The target was a phosphotyrosine protein phosphatase I domain-containing protein from unclassified Candidatus Rokubacteria.

Target sequence: MKVLFVCTENVARSRAAETLFHELQGGSGRHEVRSVGTASHAARRITTRELAWADVIAVMEPRHLDAIRQHWPHHVEKVMVLEILDFFLPDEVELRAALEAKIRKLLERCDRRLTA

Starting minibinder sequence: MSLKEETKKLKREIYRLIKKFPDNSKKLKKIYNILDRDISEKTLEELKERLKKLVKKFEKEDRKKKKKQ

Computed backbone of the complex, before any changes:
């Protein structure tokens, strides 16, 4: 499975999600993971190429889904919303804690798709 | 009290807390920015809980500073 995490700036939330997903799958690389941001100044900016690459697009907030709907409406069917508020600083321990259960569930879903 | 009225009340409290804890204002400002958007009742309740935890932490840190002076 190819998983794309999306937040606004690609500094805290989507980066942490990418790192955590990679760690939880044990470094096996059975799923590919990337992260991007919706802002023009994002560290890695969302593009048509990244959206087309993804099998699953996991966004942090409904407003990220709205941004995708506005510019790439045909990718909306791949989007899920994790509901992680823009509350956390980069590398904050509490950010990882907020993500952990949600990323574990996503990884389990991705694993079920591999066994089909 | 409506969701908009509760939001306004919480924004006023955060503004006061930013003045009270200027060295610890970054996360308070993040909460304020989230409240500036259209938010759900679920989001408001989550922010209230996160704010309570922050204030407890800031008050504990402030008390330690006063003891060391």
């Amino acid at each position: 499975m190819k998983v794309l995490f999306v937040c606004t700036e690609n500094v805290a939330r989507s980066r942490a999600a990418e790192t955590l997903f990679h760690e939880l799958q044990g470094g096996s690389g059975r799923h590919e993971v990337r992260s991007v941001g919706t802002a023009s100044h994002a560290a890695r900016r969302i593009t048509t190429r990244e959206l087309a690459w993804a099998d699953v697009i996991a966004v942090m907030e409904p407003r990220h889904l709205d941004a995708i709907r506005q510019h790439w409406p045909h990718h909306v069917e791949k989007v899920m919303v994790l509901e992680i508020l823009d509350f956390f600083l980069p590398d904050e321990v509490e950010l990882r804690a907020a993500l952990e259960a949600k990323i574990r569930k996503l990884l389990e879903r991705c694993d079920r798709r591999l066994t089909a | 009290m409506s969701l908009k009225e509760e939001t306004k009340k919480l924004k006023r409290e955060i503004y006061r807390l930013i003045k009270k804890f200027p060295d610890n204002s970054k996360k308070l400002k993040k909460i304020y920015n989230i409240l500036d958007r259209d938010i759900s009742e679920k989001t408001l309740e989550e922010l209230k809980e996160r704010l309570k935890k922050l204030v407890k932490k800031f008050e504990k840190e402030d008390r330690k500073k006063k003891k060391k002076q």

All structures and effects on binding here were computed rather than measured, so they are at best reasonable guesses.

## Mutant 1: K30F/I31T/L47F

The K30F/I31T/L47F substitutions reduced predicted affinity for the target, and the starting sequence remained the working design. In the binder's second helix, K30 had formed a salt bridge with target D86 and lain against F87, F88 and L89. Binder I31 had touched target F87, and third-helix L47 had touched target L85. The mutant could not be placed reliably, perhaps owing to lost charge pairing or altered packing.

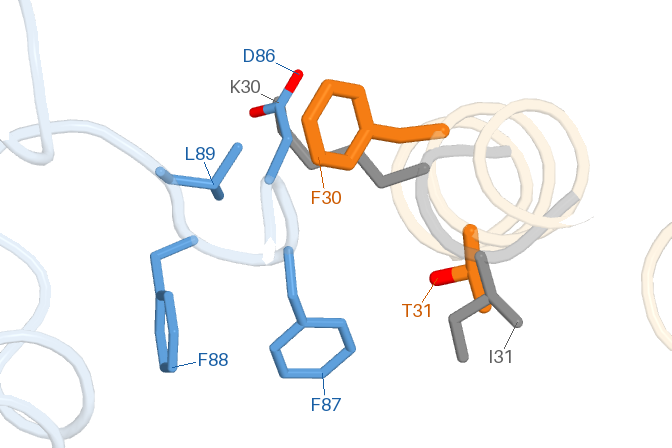
K30F and I31T are overlaid on the earlier design's pose, with old side chains in gray, new ones in orange, and target D86, F87, F88 and L89 in blue. Here and below, any dashes link polar atoms that lie close in one sampled model; only those that persist from model to model count as bonds in the text.

## Mutant 2: K30A/R37Q/K42A

The K30A/R37Q/K42A mutant's modelled grip on the target was looser than before, and it was dropped. Binder K30, loop residue R37 and third-helix K42 had paired with target D86, E61 and E83, respectively. No clear binding position emerged. Neutral side chains cannot form those salt bridges, which probably mattered on so acidic a surface.

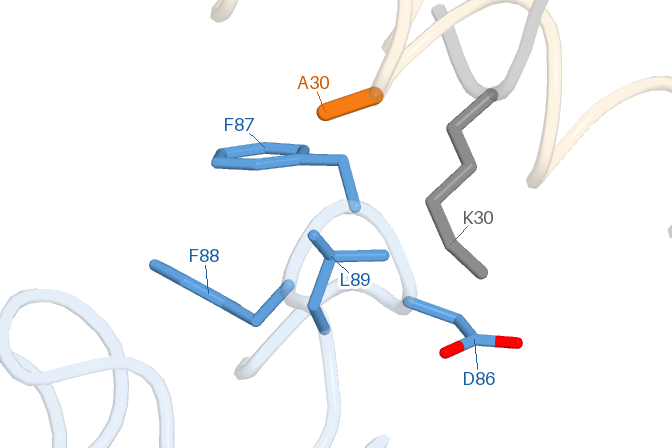
K30A is shown with target D86, F87, F88 and L89.

## Mutant 3: K20R/I31V/R37Q

Carrying K20R/I31V/R37Q, the binder was predicted to interact more weakly than the working design, which stayed unchanged. K20, in its first helix, had made no lasting contact. Valine shortened the side chain that had met target F87, and glutamine removed the charge that had paired with target E61. Either might explain why the mutant's placement was uncertain.

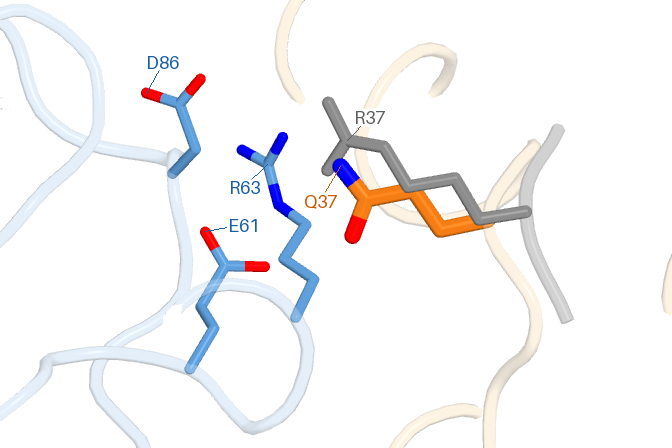
R37Q is overlaid on the earlier design's pose, with target E61, R63 and D86.

## Mutant 4: R37D/R50E

The R37D/R50E substitutions lowered computed affinity and were not kept. Binder R37 had sat near target R63, a like charge, while pairing with E61. R50, in the binder's third helix, had rested on target F87 and F88. No dependable complex was obtained, and repulsion from the target's acids plausibly outweighed any relief near R63.

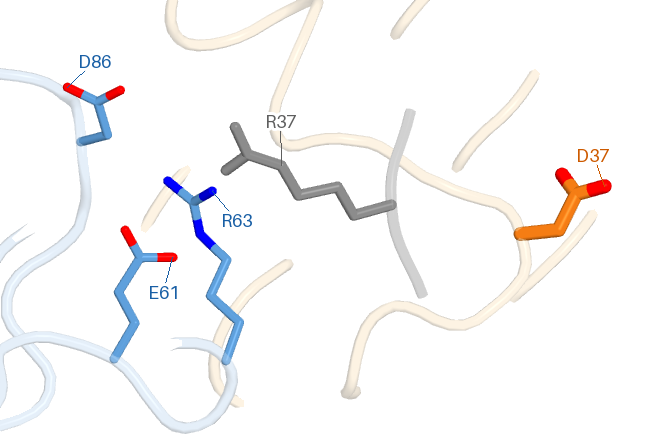
R37D is superimposed on the earlier design's pose, with target E61, R63 and D86.

## Mutant 5: R37D/R50L/L54M

The R37D/R50L/L54M mutant's predicted hold was looser than the working design's, so it was set aside. Binder R50 and L54, a helical turn apart, had both contacted target F87. Leucine and methionine can suit an aromatic neighbour, but the binding geometry was unresolved. Reversing the charge that had faced target E61 may have masked any benefit.

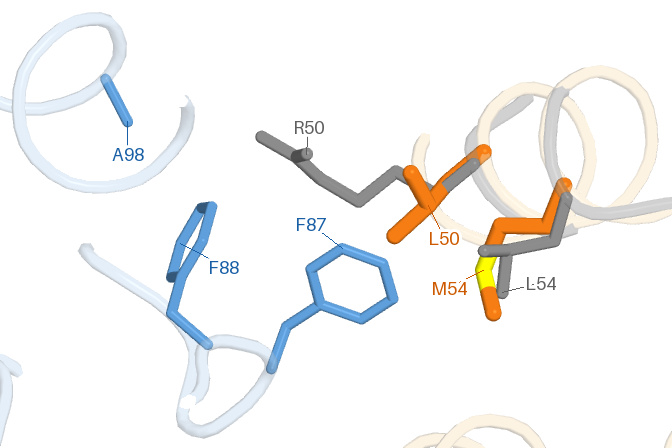
R50L and L54M are overlaid on the earlier design's pose, with target F87, F88 and A98.

## Mutant 6: R37Q/E46M

With R37Q/E46M, the binder formed a weaker modelled interaction than the working design, and neither change was retained. E46, in its third helix, had leaned on target L85, a reasonable partner for methionine. With no trustworthy placement to inspect, losing the salt bridge from binder R37 to target E61 was only a possible cause.

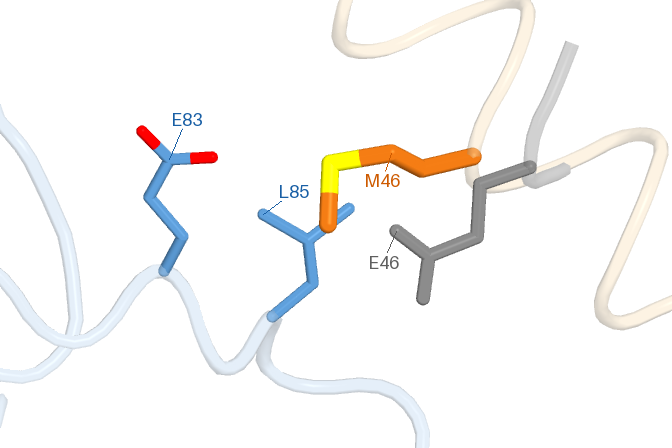
E46M is shown with target E83 and L85.

## Mutant 7: I34T/E46T/L47F

The I34T/E46T/L47F substitutions reduced expected affinity and were discarded. Binder I34, from the second helix, had joined E46 and L47 around target L85. Small polar threonines and a bulky ring may have spoiled the fit around that leucine, although the new contacts could not be established.

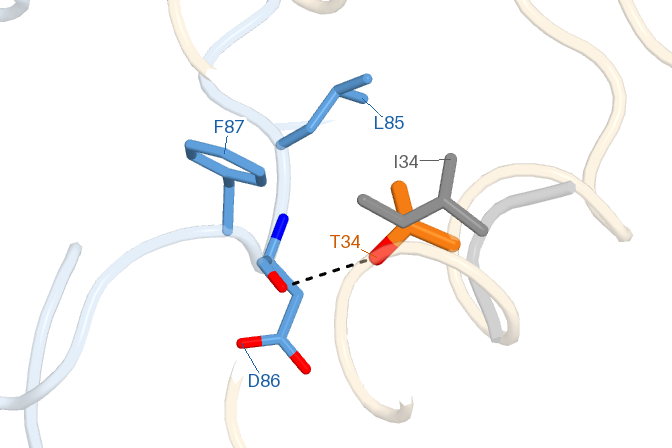
I34T appears with target L85, D86 and F87.

## Mutant 8: K27R/K30Q/L54W

The K27R/K30Q/L54W mutant's computed grip was looser than before, and the working design stood. K27, in the binder's second helix, had touched target F87 and paired with E92 and E94. Arginine preserved that charge, whereas K30Q removed the charge facing target D86 and L54W added bulk beside target F87. The latter changes seemed the likelier causes, but the mutant had no well-defined position.

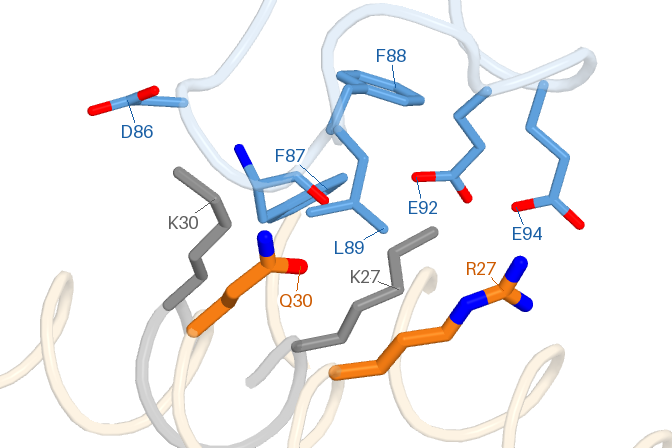
K30Q and K27R are shown with target D86, F87, F88, L89, E92 and E94.

## Mutant 9: I34V

Carrying I34V alone, the binder had a weaker predicted interaction than the working design, so isoleucine stayed. Binder I34 had packed against target L85. Valine is also hydrophobic and branched, and only a carbon smaller, yet the complex became uncertain. This suggested that side-chain reach mattered here.

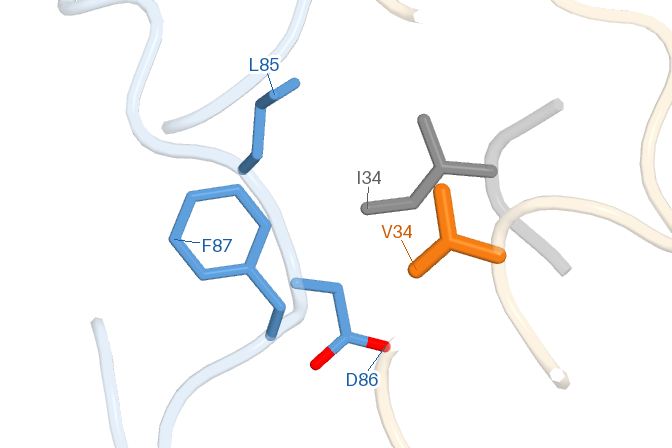
I34V is shown with target L85, D86 and F87.

## Mutant 10: K26I/K57R

The K26I/K57R substitutions enhanced predicted affinity, and this mutant became the working design. Neither lysine had contacted the target consistently. R57, in the binder's third helix, now formed a salt bridge with target E94, while second-helix I26 grazed target L89. Binder K30 lost its packing against target F88 and L89. Arginine's long reach to an acid may have supplied the gain, but neither change was tested alone.

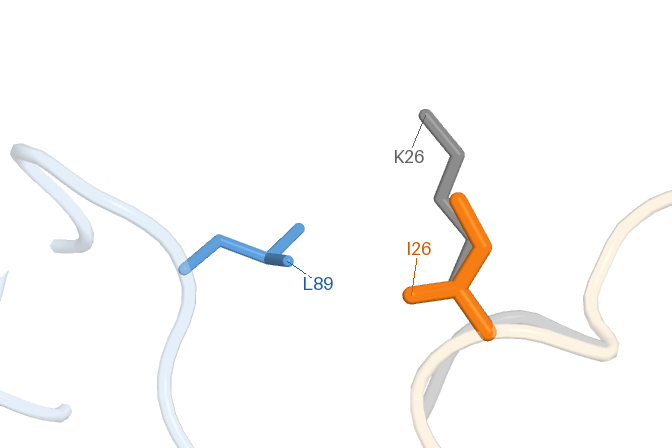
K26I is shown with target L89.

## Mutant 11: I34V/L44F

The I34V/L44F mutant's modelled grip was far looser than that of the new working design, and it was dropped. L44, in the binder's third helix, had no regular partner on the target, whereas I34 had met target L85. No reliable arrangement was found. Shortening I34 was again a likely cause, though the larger F44 might also have disturbed the binder's own packing.

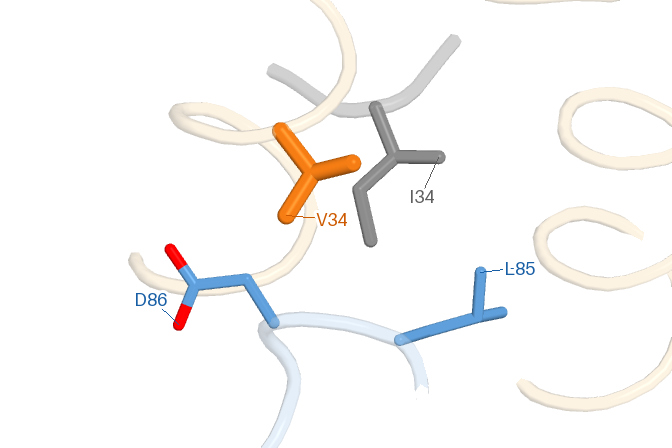
I34V appears with target L85 and D86.

## Mutant 12: I34V

With only I34V added, the binder's computed interaction was far weaker than the working design's, and the change was again rejected. The mutant could not be positioned with any certainty, so L44F was not needed for a large loss. Full packing of binder I34 against target L85 apparently still mattered with K26I/K57R in place.

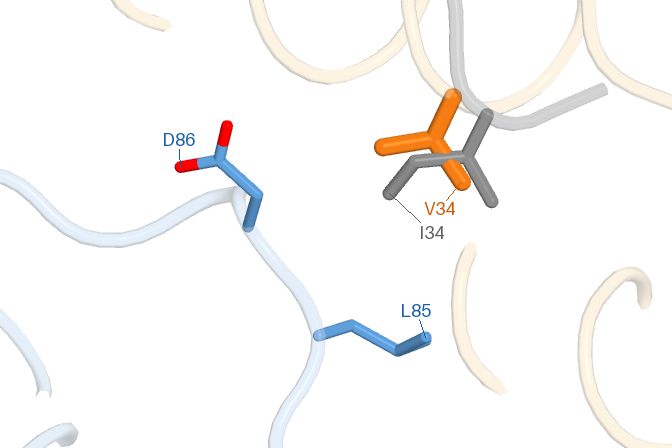
I34V is drawn with target L85 and D86.

## Mutant 13: I31V/R50W/L54W

The I31V/R50W/L54W substitutions reduced predicted affinity and were not carried forward. All of these binder positions had contacted target F87, and R50 had also met F88. Tryptophan can stack with phenylalanine, but such large rings a turn apart may have crowded the site. The binding mode was too uncertain to confirm this.

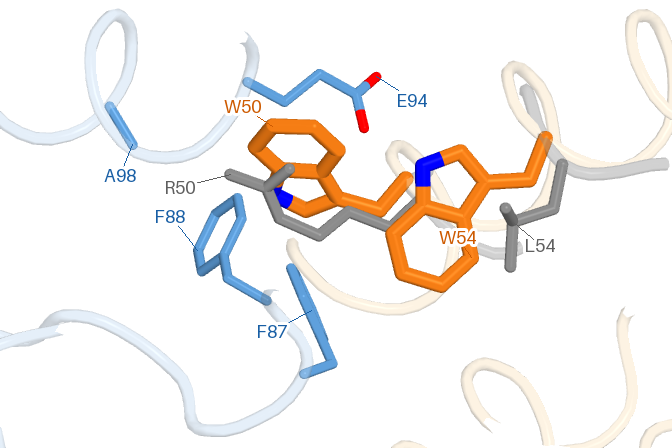
R50W and L54W are shown with target F87, F88, E94 and A98.

## Mutant 14: K27L

The K27L mutant's predicted grip was tighter than before, making it the working design. Binder K27 had touched target F87 and formed salt bridges with E92 and E94, whereas leucine settled against F88 and L89.

Other contacts shifted too. Binder I34 and L47 switched from target L85 to F87, binder R50 gained a hydrogen bond to the F87 backbone, and binder L54 lost touch with F87. A better hydrophobic fit along this target loop apparently outweighed the lysine's salt bridges.

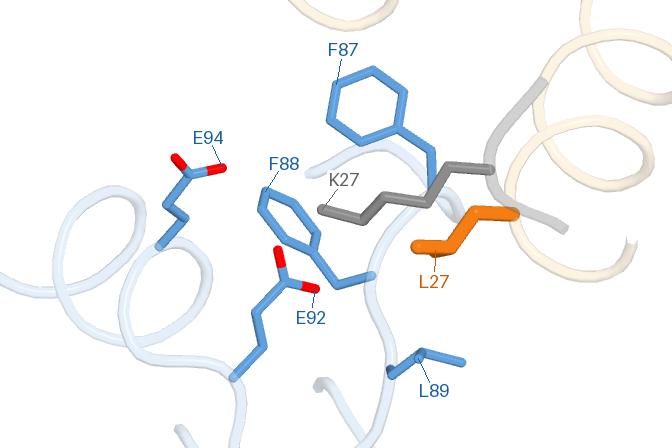
K27L is shown with target F87, F88, L89, E92 and E94.

## Mutant 15: L47T/K68N

Carrying L47T/K68N, the binder formed a far weaker modelled interaction than the working design, and the pair was discarded. Binder L47 had rested on target F87, while K68, near the C terminus, had no persistent contact. Threonine offers less hydrophobic surface than leucine, but without a credible complex the loss could not be assigned to either change.

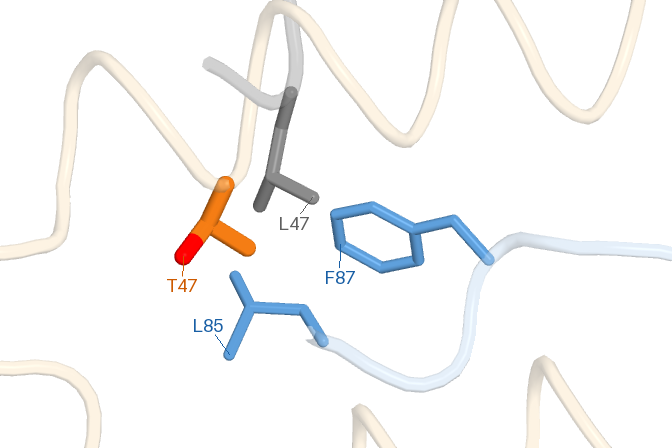
L47T is shown with target L85 and F87.

## Mutant 16: K29Q/T43E/L47T

The K29Q/T43E/L47T substitutions raised computed affinity, and all entered the working design. Position 29, in the binder's second helix, had no stable contact before or after. Third-helix E43 kept threonine's packing against target L85, despite lying near the like charge of target E61. Binder T47 only brushed target L85 and F87.

These contacts did not explain the gain. Since L47T had also been in the preceding mutant, its outcome appeared to depend on the accompanying changes.

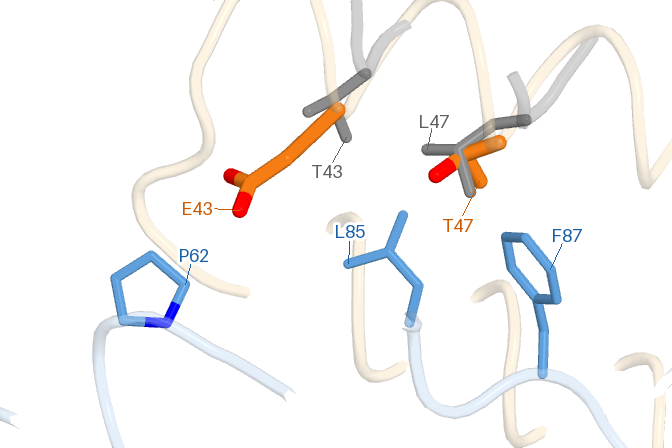
T43E and L47T are shown with target P62, L85 and F87.

## Mutant 17: R37I/E46T

The R37I/E46T mutant's expected hold was far looser than before, and it was not kept. Binder R37 had paired with target E61 and lain against R63 despite their shared charge, while binder E46 had only skimmed target L85 and F87. The mutant's placement was unresolved. Losing the arginine seemed the likelier cause, in line with the earlier R37Q and R37D combinations.

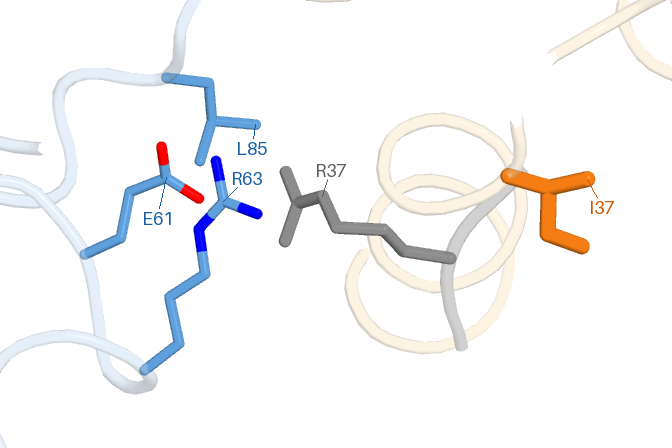
R37I is shown with target E61, R63 and L85.

## Mutant 18: I14V/D36S/E49A

With I14V/D36S/E49A, the binder's predicted interaction was stronger than the working design's, and the changes were adopted. They lay in its first, second and third helices, respectively, and none held a target contact before or after. Contacts therefore offered no explanation, although removing acidic side chains may have eased longer-range repulsion from the acidic site.

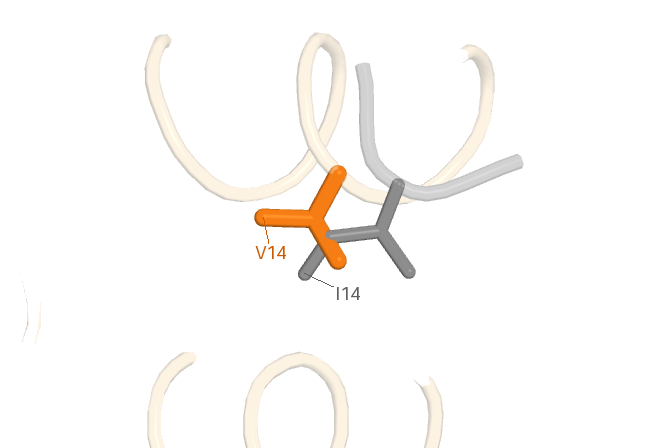
I14V is shown with no target residue close enough to draw.

## The resulting design

Mutant 18 was the best overall, with far better predicted binding than the start and a confidently modelled interface. It carried I14V/K26I/K27L/K29Q/D36S/T43E/L47T/E49A/K57R.

Final sequence: MSLKEETKKLKREVYRLIKKFPDNSILLQKIYNILSRDISEKELEETKARLKKLVKRFEKEDRKKKKKQ

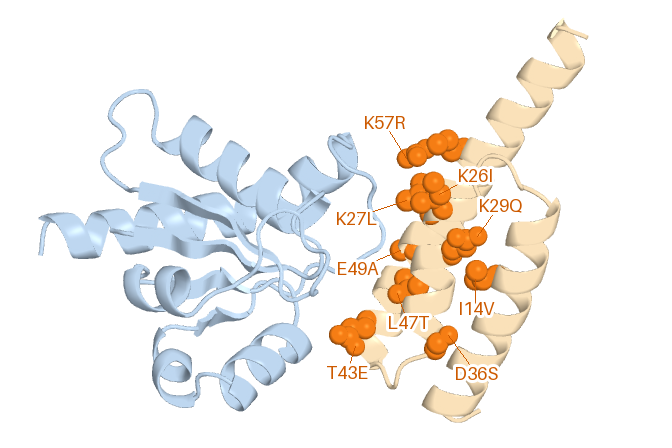
The whole final complex is shown with the target in pale blue, the binder in pale orange, and side chains that differ from the start as orange spheres.

## What the predictions favored

The predictions favored hydrophobic packing along the target loop from L85 to L89, surrounded by positive charges facing the target's acids. Single changes gave the clearest evidence. At binder position 27, leucine against target F88 and L89 was preferred to lysine. At position 34, isoleucine, which ended against target D86 and F87, was preferred to valine. Target L85 was covered by binder position 43, where both threonine and glutamate packed.

The favored design kept long, basic side chains around this patch: binder K30 paired with target D86, R37 with E61, K42 with E83, and both R50 and R57 with E92 and E94. Binder R50 also lay against target F87 and F88 and hydrogen-bonded to the F87 backbone. Support for these charges was less direct, because they were only changed in combinations.

The predictions argued against shortening binder I34, removing or reversing the charge at K30, R37, K42 or R50, and combinations that shrank I31 or put large aromatic side chains at positions 47, 50 or 54.